A nanobody against a loop surface of a Lactobacillaceae phosphoesterase

An acidic surface with exposed hydrophobic side chains asks two things of a binder: cover the nonpolar groups, and replace the hydrogen bonds that nearby carboxylates and backbone would otherwise make with water. The loops at this site on a Lactobacillaceae phosphoesterase posed that problem for a nanobody. All structures and binding outcomes here were predicted by computation, and none was measured.

Target sequence: MKIVVVSDSHGDRAIIQELVNKYAGQVDAIFHCGDSELPADDPLVSQLRIVQGNMDFAEFPDHLVQEISGKRILLTHGHHQNVNGGMLNLELYARSLSADIVLFGHTHQLGAVFDDQMLFVNPGSIAYPRGQYAGLGGTYAIISMDQRNYTVQYYNRQFEPVANLELRFPF

Starting nanobody: QVQLVESGGGLVQPGGSLRLSCAASRSLYSGYIVGWYRQAPGKERESVASHTSTGSINYADSVKGRFTISRDNAKNTVYLQMNSLKPEDTAVYYCTTIDSRRDERSWGQGTQVTVSS

Structure prediction before any mutation:
Amino acid sequence: MKIVVVSDSHGDRAIIQELVNKYAGQVDAIFHCGDSELPADDPLVSQLRIVQGNMDFAEFPDHLVQEISGKRILLTHGHHQNVNGGMLNLELYARSLSADIVLFGHTHQLGAVFDDQMLFVNPGSIAYPRGQYAGLGGTYAIISMDQRNYTVQYYNRQFEPVANLELRFPF
Amino acid sequence: QVQLVESGGGLVQPGGSLRLSCAASRSLYSGYIVGWYRQAPGKERESVASHTSTGSINYADSVKGRFTISRDNAKNTVYLQMNSLKPEDTAVYYCTTIDSRRDERSWGQGTQVTVSS
């Protein structure tokens, strides 16, 4: 399994187009965790697994559940789960859906946590990063899996891997 | 939640014009995302025009060059000027807003536009 995860692009269509140009056909899916501000009829939308963020005028789904390589992947923006206030509501929601992997955004803060056999990944904002890693500029993530590990690698807007942001989680 | 009331719909001949208004119960500053949807009988509702949080204006391809969205923040009103109307523009038109500070989307009750001889 190899998936691309991006979020909170806030009208930066050009970077999303570049990301699609680079990875389409090379990965199992490209997920957008919401706040894209893309029009619903934008051709890019058909190239993405995309959900509704709080700033989206288009009506995208509030969540998606996708199965890839035997893993249930929940895609949600996180605003309905109040993720700015902590992770509890998102965790409860994800467990109610039997998710193995949870992709979310909203906070603009990158991070990955593996807890009780559930992987949570926020790719950060590719447009307006916040928090500890905001000085990197915008980011996205690639999640890969072998028989024993998840690997989460963060990338910058130049499509280069970010040193010291390769995270491995034994499962 | 902001209250939205649409007006200005009606019956018009092909090639005619209408101006829809949407009055809001609360001040609409540039931080609100505002726009119009429409729904024809038996079809899914679709975006018509929007003013995004980045200040961009978007139109559906089917209305570009014929419809113009505008807003008057002093009057708390959003407008849709519809020119060169066609029968396929017949729908209920809904005003909608997103208040990013409250994470709230609001919808009006809709106004009927009918383009027919």

Numbering is sequential along each chain and follows no antibody scheme. Every mutation was in the nanobody, made on the current lead, which at first was the starting design. That design surrounded target Phe57 with framework and CDR side chains, while its framework Arg45 formed a salt bridge with target Glu59.

The first candidate combined Thr96Gln, Ile98Thr and Ser100Tyr in CDR3. Thr96 had rested against target Phe57, and the other two against target Met55. Predicted affinity was far lower, and no reliable complex emerged. Changing the cover over both hydrophobic residues at once may have been too disruptive.

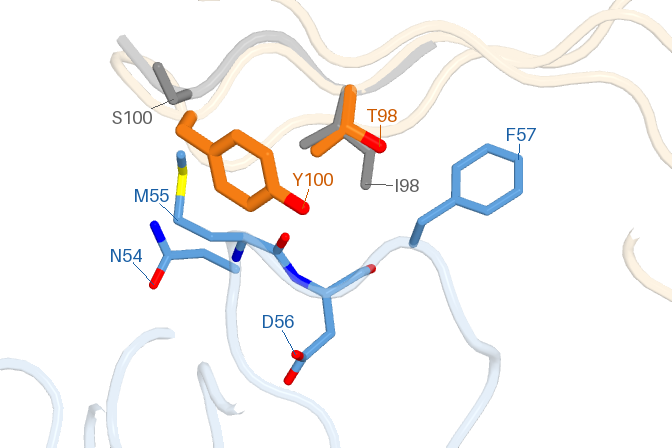
Ser100Tyr and Ile98Thr overlaid on the earlier pose near target Met55 and Phe57, with old side chains gray, new ones orange and target residues blue. Throughout, dashed lines are the polar contacts of just the one model drawn; only those that persist from model to model count as bonds in the text.

Next came Thr52Tyr and Ser56Thr in CDR2, with Thr96Lys. Thr52 had grazed target Glu37, Ser56 had no lasting partner, and Thr96 lay against target Phe57. This candidate was predicted to bind far better and became the current lead. Tyr52 stretched across target Glu37, Asp56 and Phe57, hydrogen bonding to the Phe57 backbone. Lys96 bonded to that backbone too, kept the packing and paired with target Glu59. Binder Thr54 and Thr56 now hydrogen bonded to target Glu37, replacing binder Ser53, and binder Asn58 reached its backbone. Added cover and a well-satisfied carboxylate probably helped, though no single mutation could be credited.

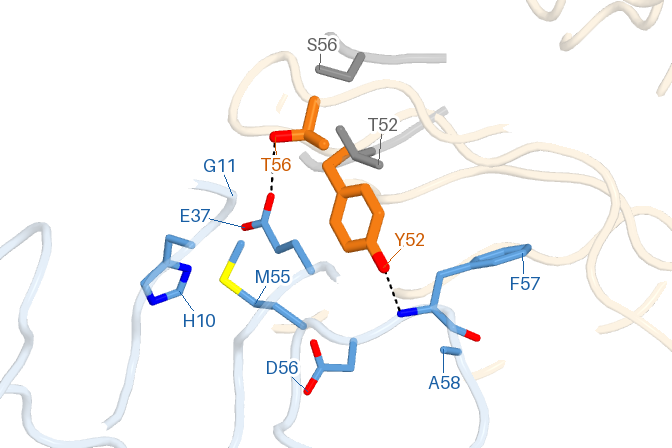
Thr52Tyr and Ser56Thr beside target Glu37, Asp56 and Phe57.

Ser100Glu altered a residue that only brushed target Asn54 and Met55. It was predicted to be neutral and was not kept. Glu100 leaned on target Met55, but binder Lys96 lost its salt bridge, so gains and losses may have cancelled.

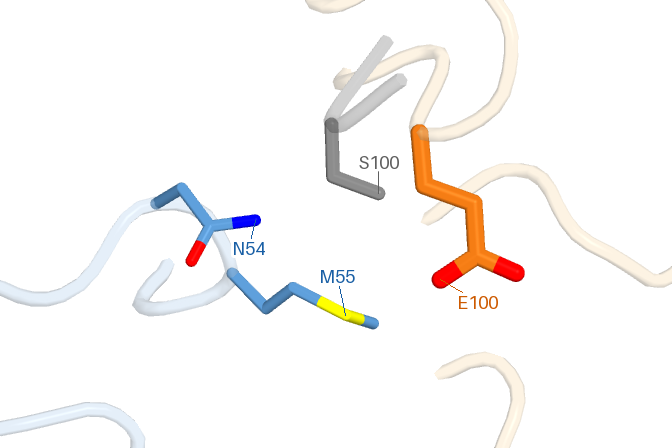
Ser100Glu near target Asn54 and Met55.

Ser53Thr, Asp103Thr and Arg105Asn were tried together. Ser53 had skimmed target Met55, Asp103 bonded to target His80, and Arg105 to the backbone of target Gly53 and Asp56. The set was predicted to be strongly deleterious. In a shifted pose, Thr103 found target His10, Tyr128 and Arg130, Asn105 found target Asn54 and Met55, and Thr53 had no partner. These gains apparently could not offset losses such as binder Tyr37's bond to the target Phe57 backbone.

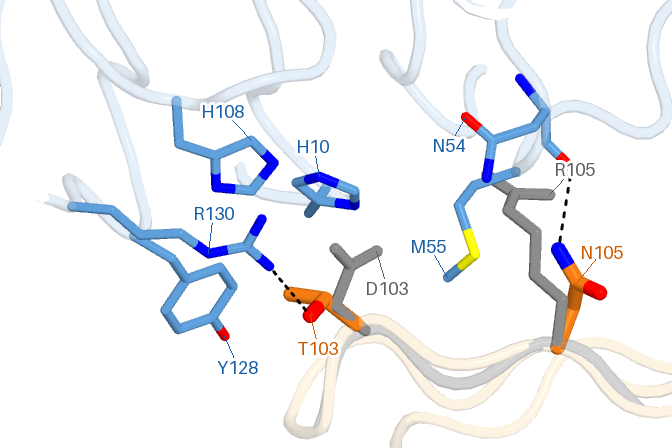
Asp103Thr and Arg105Asn near target His10, Asn54, Met55 and Arg130, with the old binder overlaid on the new pose.

Another candidate carried Ser50Trp, Tyr52Asn and Asp103Lys. Ser50 had touched target Phe57, Tyr52 spanned target Glu37 to Phe57, and Asp103 bonded to target His80. Predicted affinity was lower. Trp50 covered target Pro39 and Phe57, but Asn52 reached only target Glu37, and Lys103 made just glancing contacts. Binder Ser53 took over Glu37 from Thr54 and Thr56, seemingly a poorer arrangement.

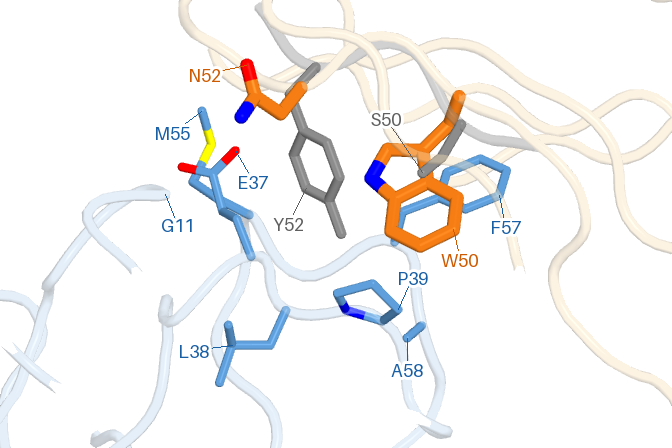
Tyr52Asn and Ser50Trp beside target Glu37, Pro39 and Phe57.

Ile33Asn, Ser53Ala and Asn58Phe followed. Ile33 had covered target Met55 and Phe57, Ser53 skimmed Met55, and Asn58 bonded to the target Glu37 backbone beside Pro39. The candidate scored far below the current lead. The pose moved, with Asn33 bonding to target Glu37, Phe58 lying on target Ala40 and Asp41, and Ala53 unengaged. Phenylalanine cannot make asparagine's side-chain hydrogen bond, and binder Tyr52 and Thr54 also lost theirs, which likely contributed.

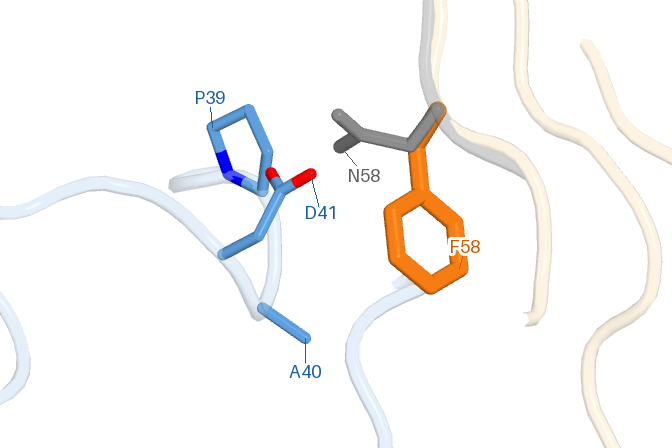
Asn58Phe near target Pro39, Ala40 and Asp41, with the old binder overlaid on the new pose.

Gly35Leu, Thr54Ile and Thr56Ile changed a glycine at the edge of target Phe57 and the threonines bonded to target Glu37. Binding was predicted to be far worse, with no dependable pose. Isoleucine keeps threonine's branching but has no hydroxyl to offer a carboxylate, and Leu35 may also have crowded the target's ring.

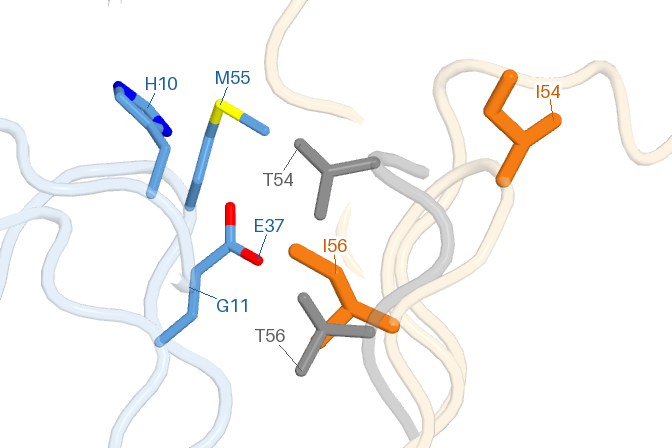
Thr54Ile and Thr56Ile overlaid on the earlier pose near target Glu37.

In Gly35Ala, Tyr52Arg and Ser53Leu, the tyrosine spanning target Glu37 to Phe57 was replaced along with residues that lightly touched target Phe57 and Met55. Predicted affinity fell steeply, and the placement was uncertain. Arginine suits an acidic surface in principle, but may be a poor substitute for a flat ring here.

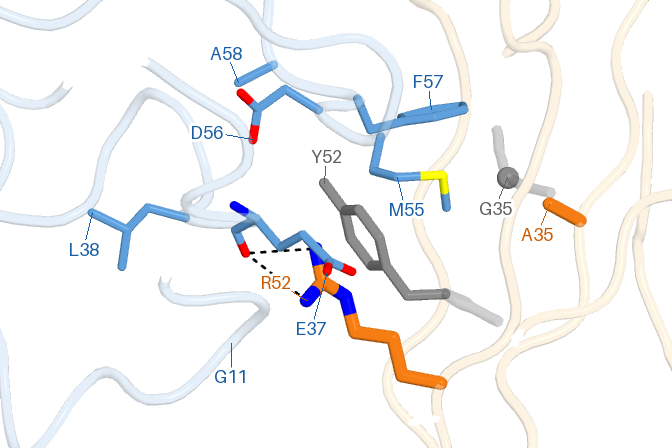
Tyr52Arg and Gly35Ala near target Glu37, Asp56 and Phe57.

The next set was Gly35Pro, Ile98Phe and Ser100Asp. Gly35 and Ile98 had bordered target Phe57, and Ser100 brushed target Asn54 and Met55. It was predicted to be highly deleterious and yielded no credible complex. Proline could have distorted the binder's strand, or the added bulk could have left too little room for target Phe57.

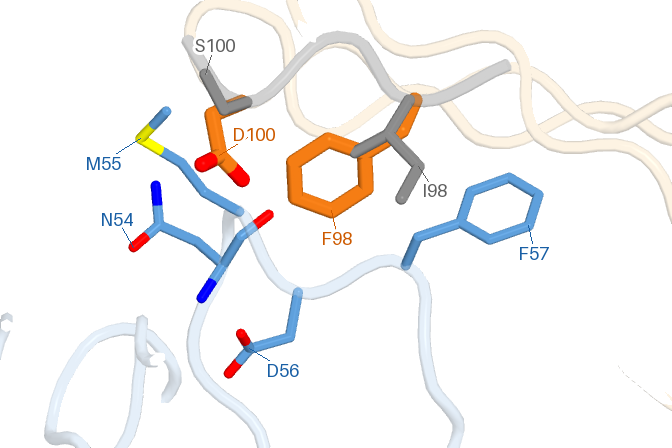
Ile98Phe and Ser100Asp overlaid on the earlier pose near target Met55 and Phe57.

Gly31Thr changed a CDR1 residue with no steady target partner. The candidate was predicted to bind worse. Thr31 made no contact either, while binder Ser100 and Arg105 picked up target Asn54 and Gln52, respectively. The contacts did not explain the decline.

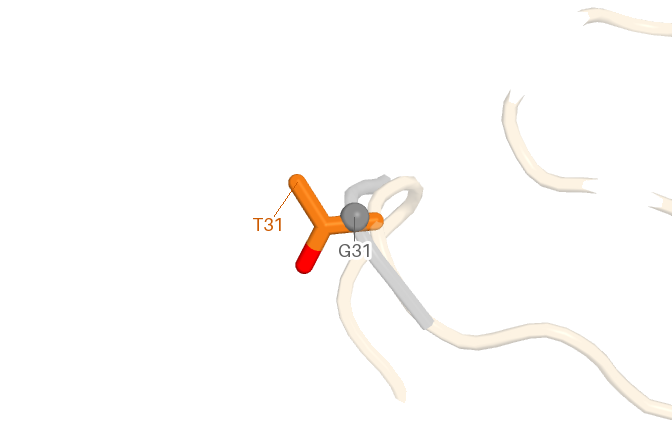
Gly31Thr, with no target residue close enough to be drawn.

Ile33Met, Ser50Asn and Tyr52Phe altered three residues touching target Phe57, with Tyr52 also bonded to its backbone. Predicted affinity was much lower. All three replacements still touched Phe57, but Phe52 lacked the hydrogen bond, and binder Thr54 let go of target Glu37. This suggested a role for the tyrosine hydroxyl without isolating it.

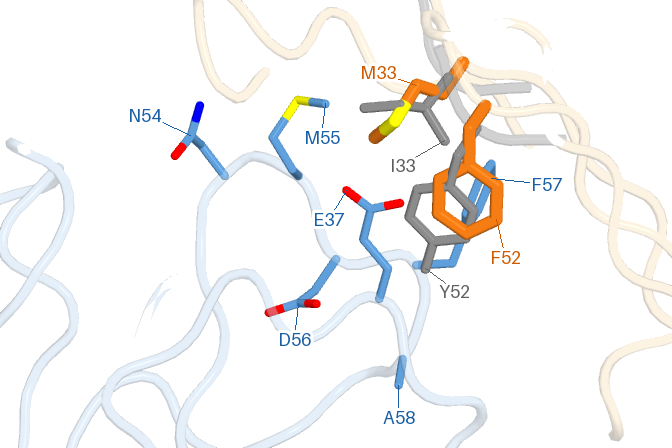
Tyr52Phe and Ile33Met beside target Glu37, Met55 and Phe57.

Ile33Arg, Ser50Thr and Ile98Leu also changed neighbours of target Phe57, of which Ile33 additionally covered target Met55. This candidate scored well below the current lead and could not be placed reliably. A long, charged side chain in that hydrophobic contact was a plausible cause.

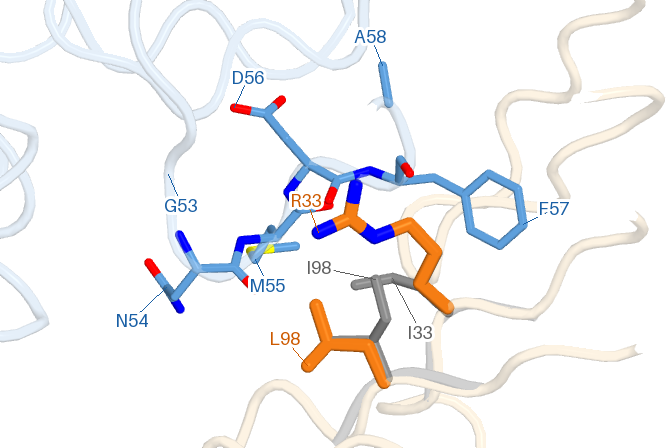
Ile33Arg and Ile98Leu overlaid on the earlier pose near target Met55 and Phe57.

Ser50Asn, Tyr52Lys and Lys96Phe came next. All the old residues had touched target Phe57, Tyr52 and Lys96 bonded to its backbone, and Lys96 paired with target Glu59. The combination was predicted to bind far worse, without a trustworthy pose. Removing the tyrosine ring and the lysine's polar contacts together probably cost too much.

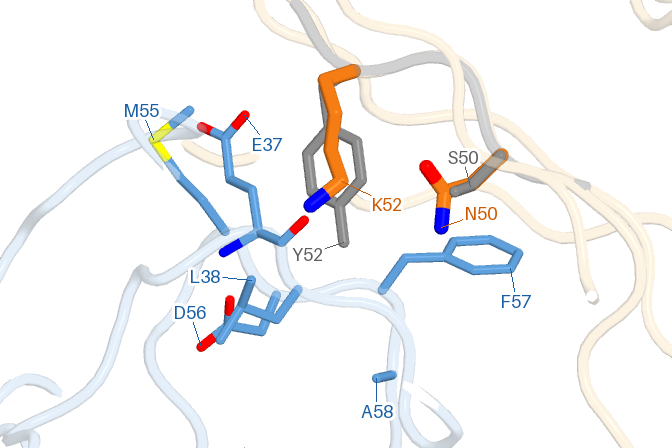
Tyr52Lys and Ser50Asn overlaid on the earlier pose near target Glu37 and Phe57.

Tyr52Arg, Asn58Tyr and Arg105Leu replaced residues bonded to the target backbone, at Phe57, at Glu37, and at Gly53 and Asp56, respectively. Predicted affinity dropped sharply, and no convincing complex formed. Disturbing backbone recognition across the whole site may have left the binder without a defined position.

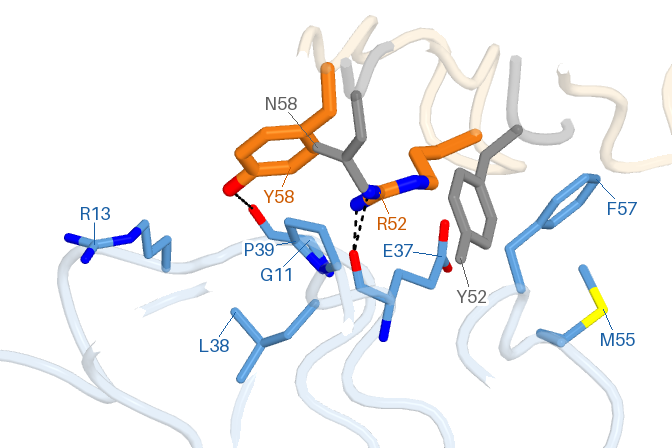
Tyr52Arg and Asn58Tyr near target Glu37, Pro39 and Phe57.

Ile33Val, Ser100Glu and Arg105Lys were then combined. Ile33 had covered target Met55 and Phe57, Ser100 brushed target Asn54 and Met55, and Arg105 bonded to the target backbone. The set was predicted to be beneficial and became the current lead. Val33 kept target Phe57, while Glu100 and binder Ile98 took up target Met55. Lys105 only grazed target Gln52 and Asn54, and binder Lys96 lost its salt bridge. Since Ser100Glu alone had been neutral, the gain probably involved the other mutations, perhaps through repacking around Met55.

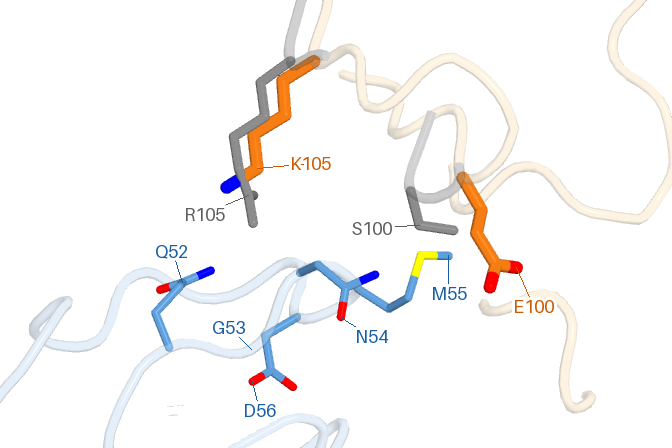
Arg105Lys and Ser100Glu near target Gln52, Asn54 and Met55.

Gly31Thr was tried on this background, where the glycine lightly touched target Met55. Predicted affinity was higher, making this the current lead. Thr31 had no steady partner, but neighbouring Tyr32 now bonded to target His10 and Glu37 and lay against target Met55. Binder Lys96 lost its backbone bond and Ile98 its contact with target Phe57. Threonine restricts the backbone more than glycine and may have repositioned CDR1. Given its earlier result, the benefit evidently depended on the surrounding mutations.

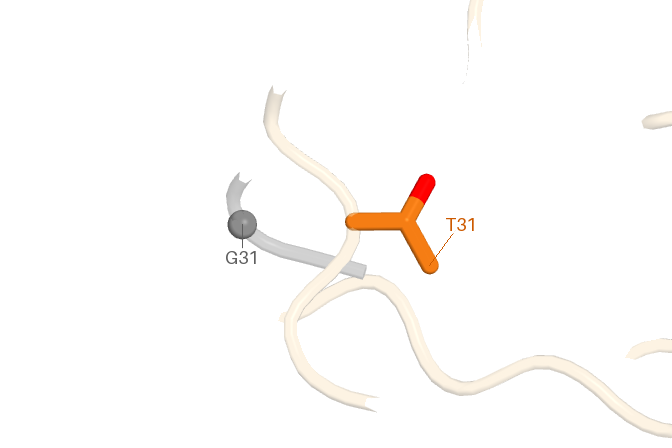
Gly31Thr, shown without target residues because none lies near enough.

Gly35Val, Thr54Arg and Lys96Trp changed two neighbours of target Phe57 and a threonine bonded to target Glu37. The candidate scored far below the current lead, with no secure pose. The larger side chains probably crowded both regions.

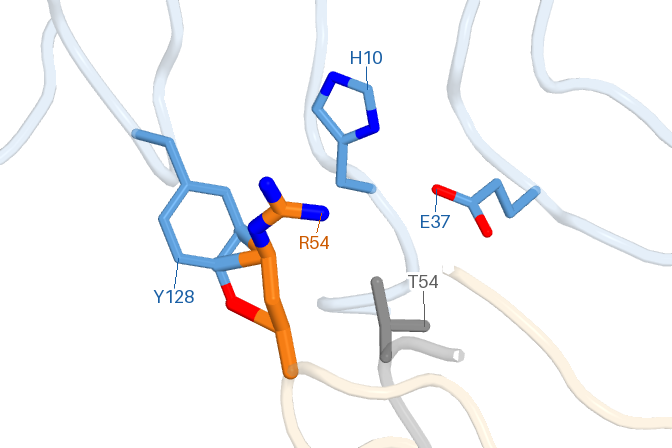
Thr54Arg near target His10, Glu37 and Tyr128.

Tyr32Glu, Thr54Gly and Ile98Leu were also tested. Tyr32 had bonded to target His10 and Glu37, Thr54 to Glu37, and Ile98 covered target Met55. These were predicted to be strongly deleterious. Glu32 and Leu98 still touched Met55, but Gly54 touched nothing, and binder Arg45 lost target Glu59. Stripping hydroxyls from target Glu37 while adding a negative charge nearby was the likeliest explanation.

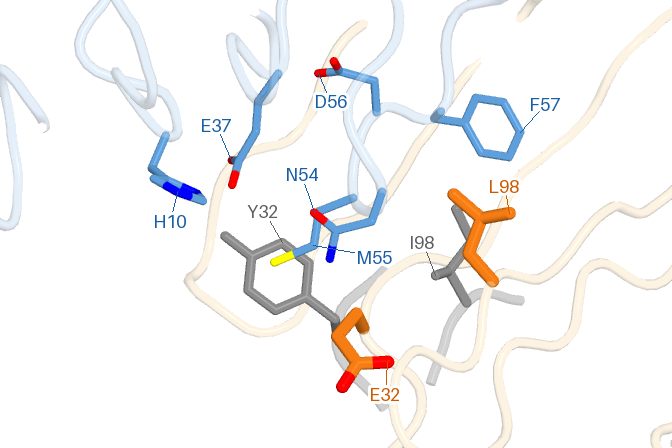
Ile98Leu and Tyr32Glu beside target His10, Glu37 and Met55.

The best design overall carried Gly31Thr, Ile33Val, Thr52Tyr, Ser56Thr, Thr96Lys, Ser100Glu and Arg105Lys. It was predicted to bind far better than the start, with a confidently modelled interface.

Final nanobody: QVQLVESGGGLVQPGGSLRLSCAASRSLYSTYVVGWYRQAPGKERESVASHYSTGTINYADSVKGRFTISRDNAKNTVYLQMNSLKPEDTAVYYCKTIDERRDEKSWGQGTQVTVSS

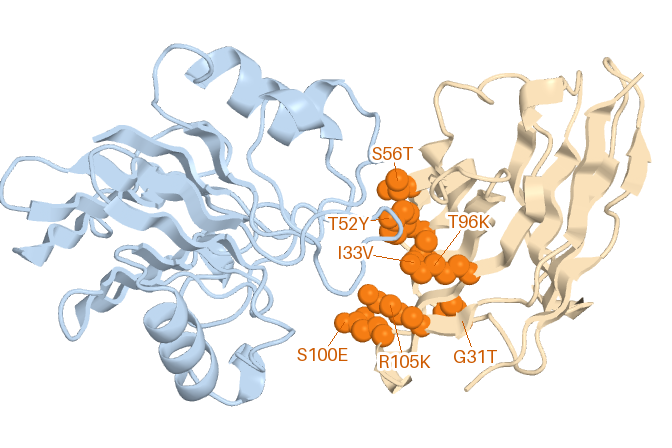
The final complex, with the target pale blue, the binder pale orange and side chains that differ from the start as orange spheres.

The predictions favored hydroxyl groups around target Glu37, supplied by binder Tyr32, Thr54 and Thr56, with binder Asn58 holding its backbone. For target Phe57 they favored a close-fitting enclosure: binder Tyr37 and Tyr52 to pack and bond to the backbone, compact Val33, Ser47 and Ser50 alongside, and Lys96 against the ring. Target Met55 was covered by binder Tyr32, Ile98 and Glu100. Binder Arg45 supplied the positive charge for target Glu59, whereas the Lys96 salt bridge did not persist.

The predictions argued against replacing binder Tyr52, enlarging Gly35, or removing the hydroxyls at binder positions 54 and 56, although those changes were always tested alongside others. Overall, they favored snug packing and well-placed hydrogen bond donors over simply adding bulk or positive charge.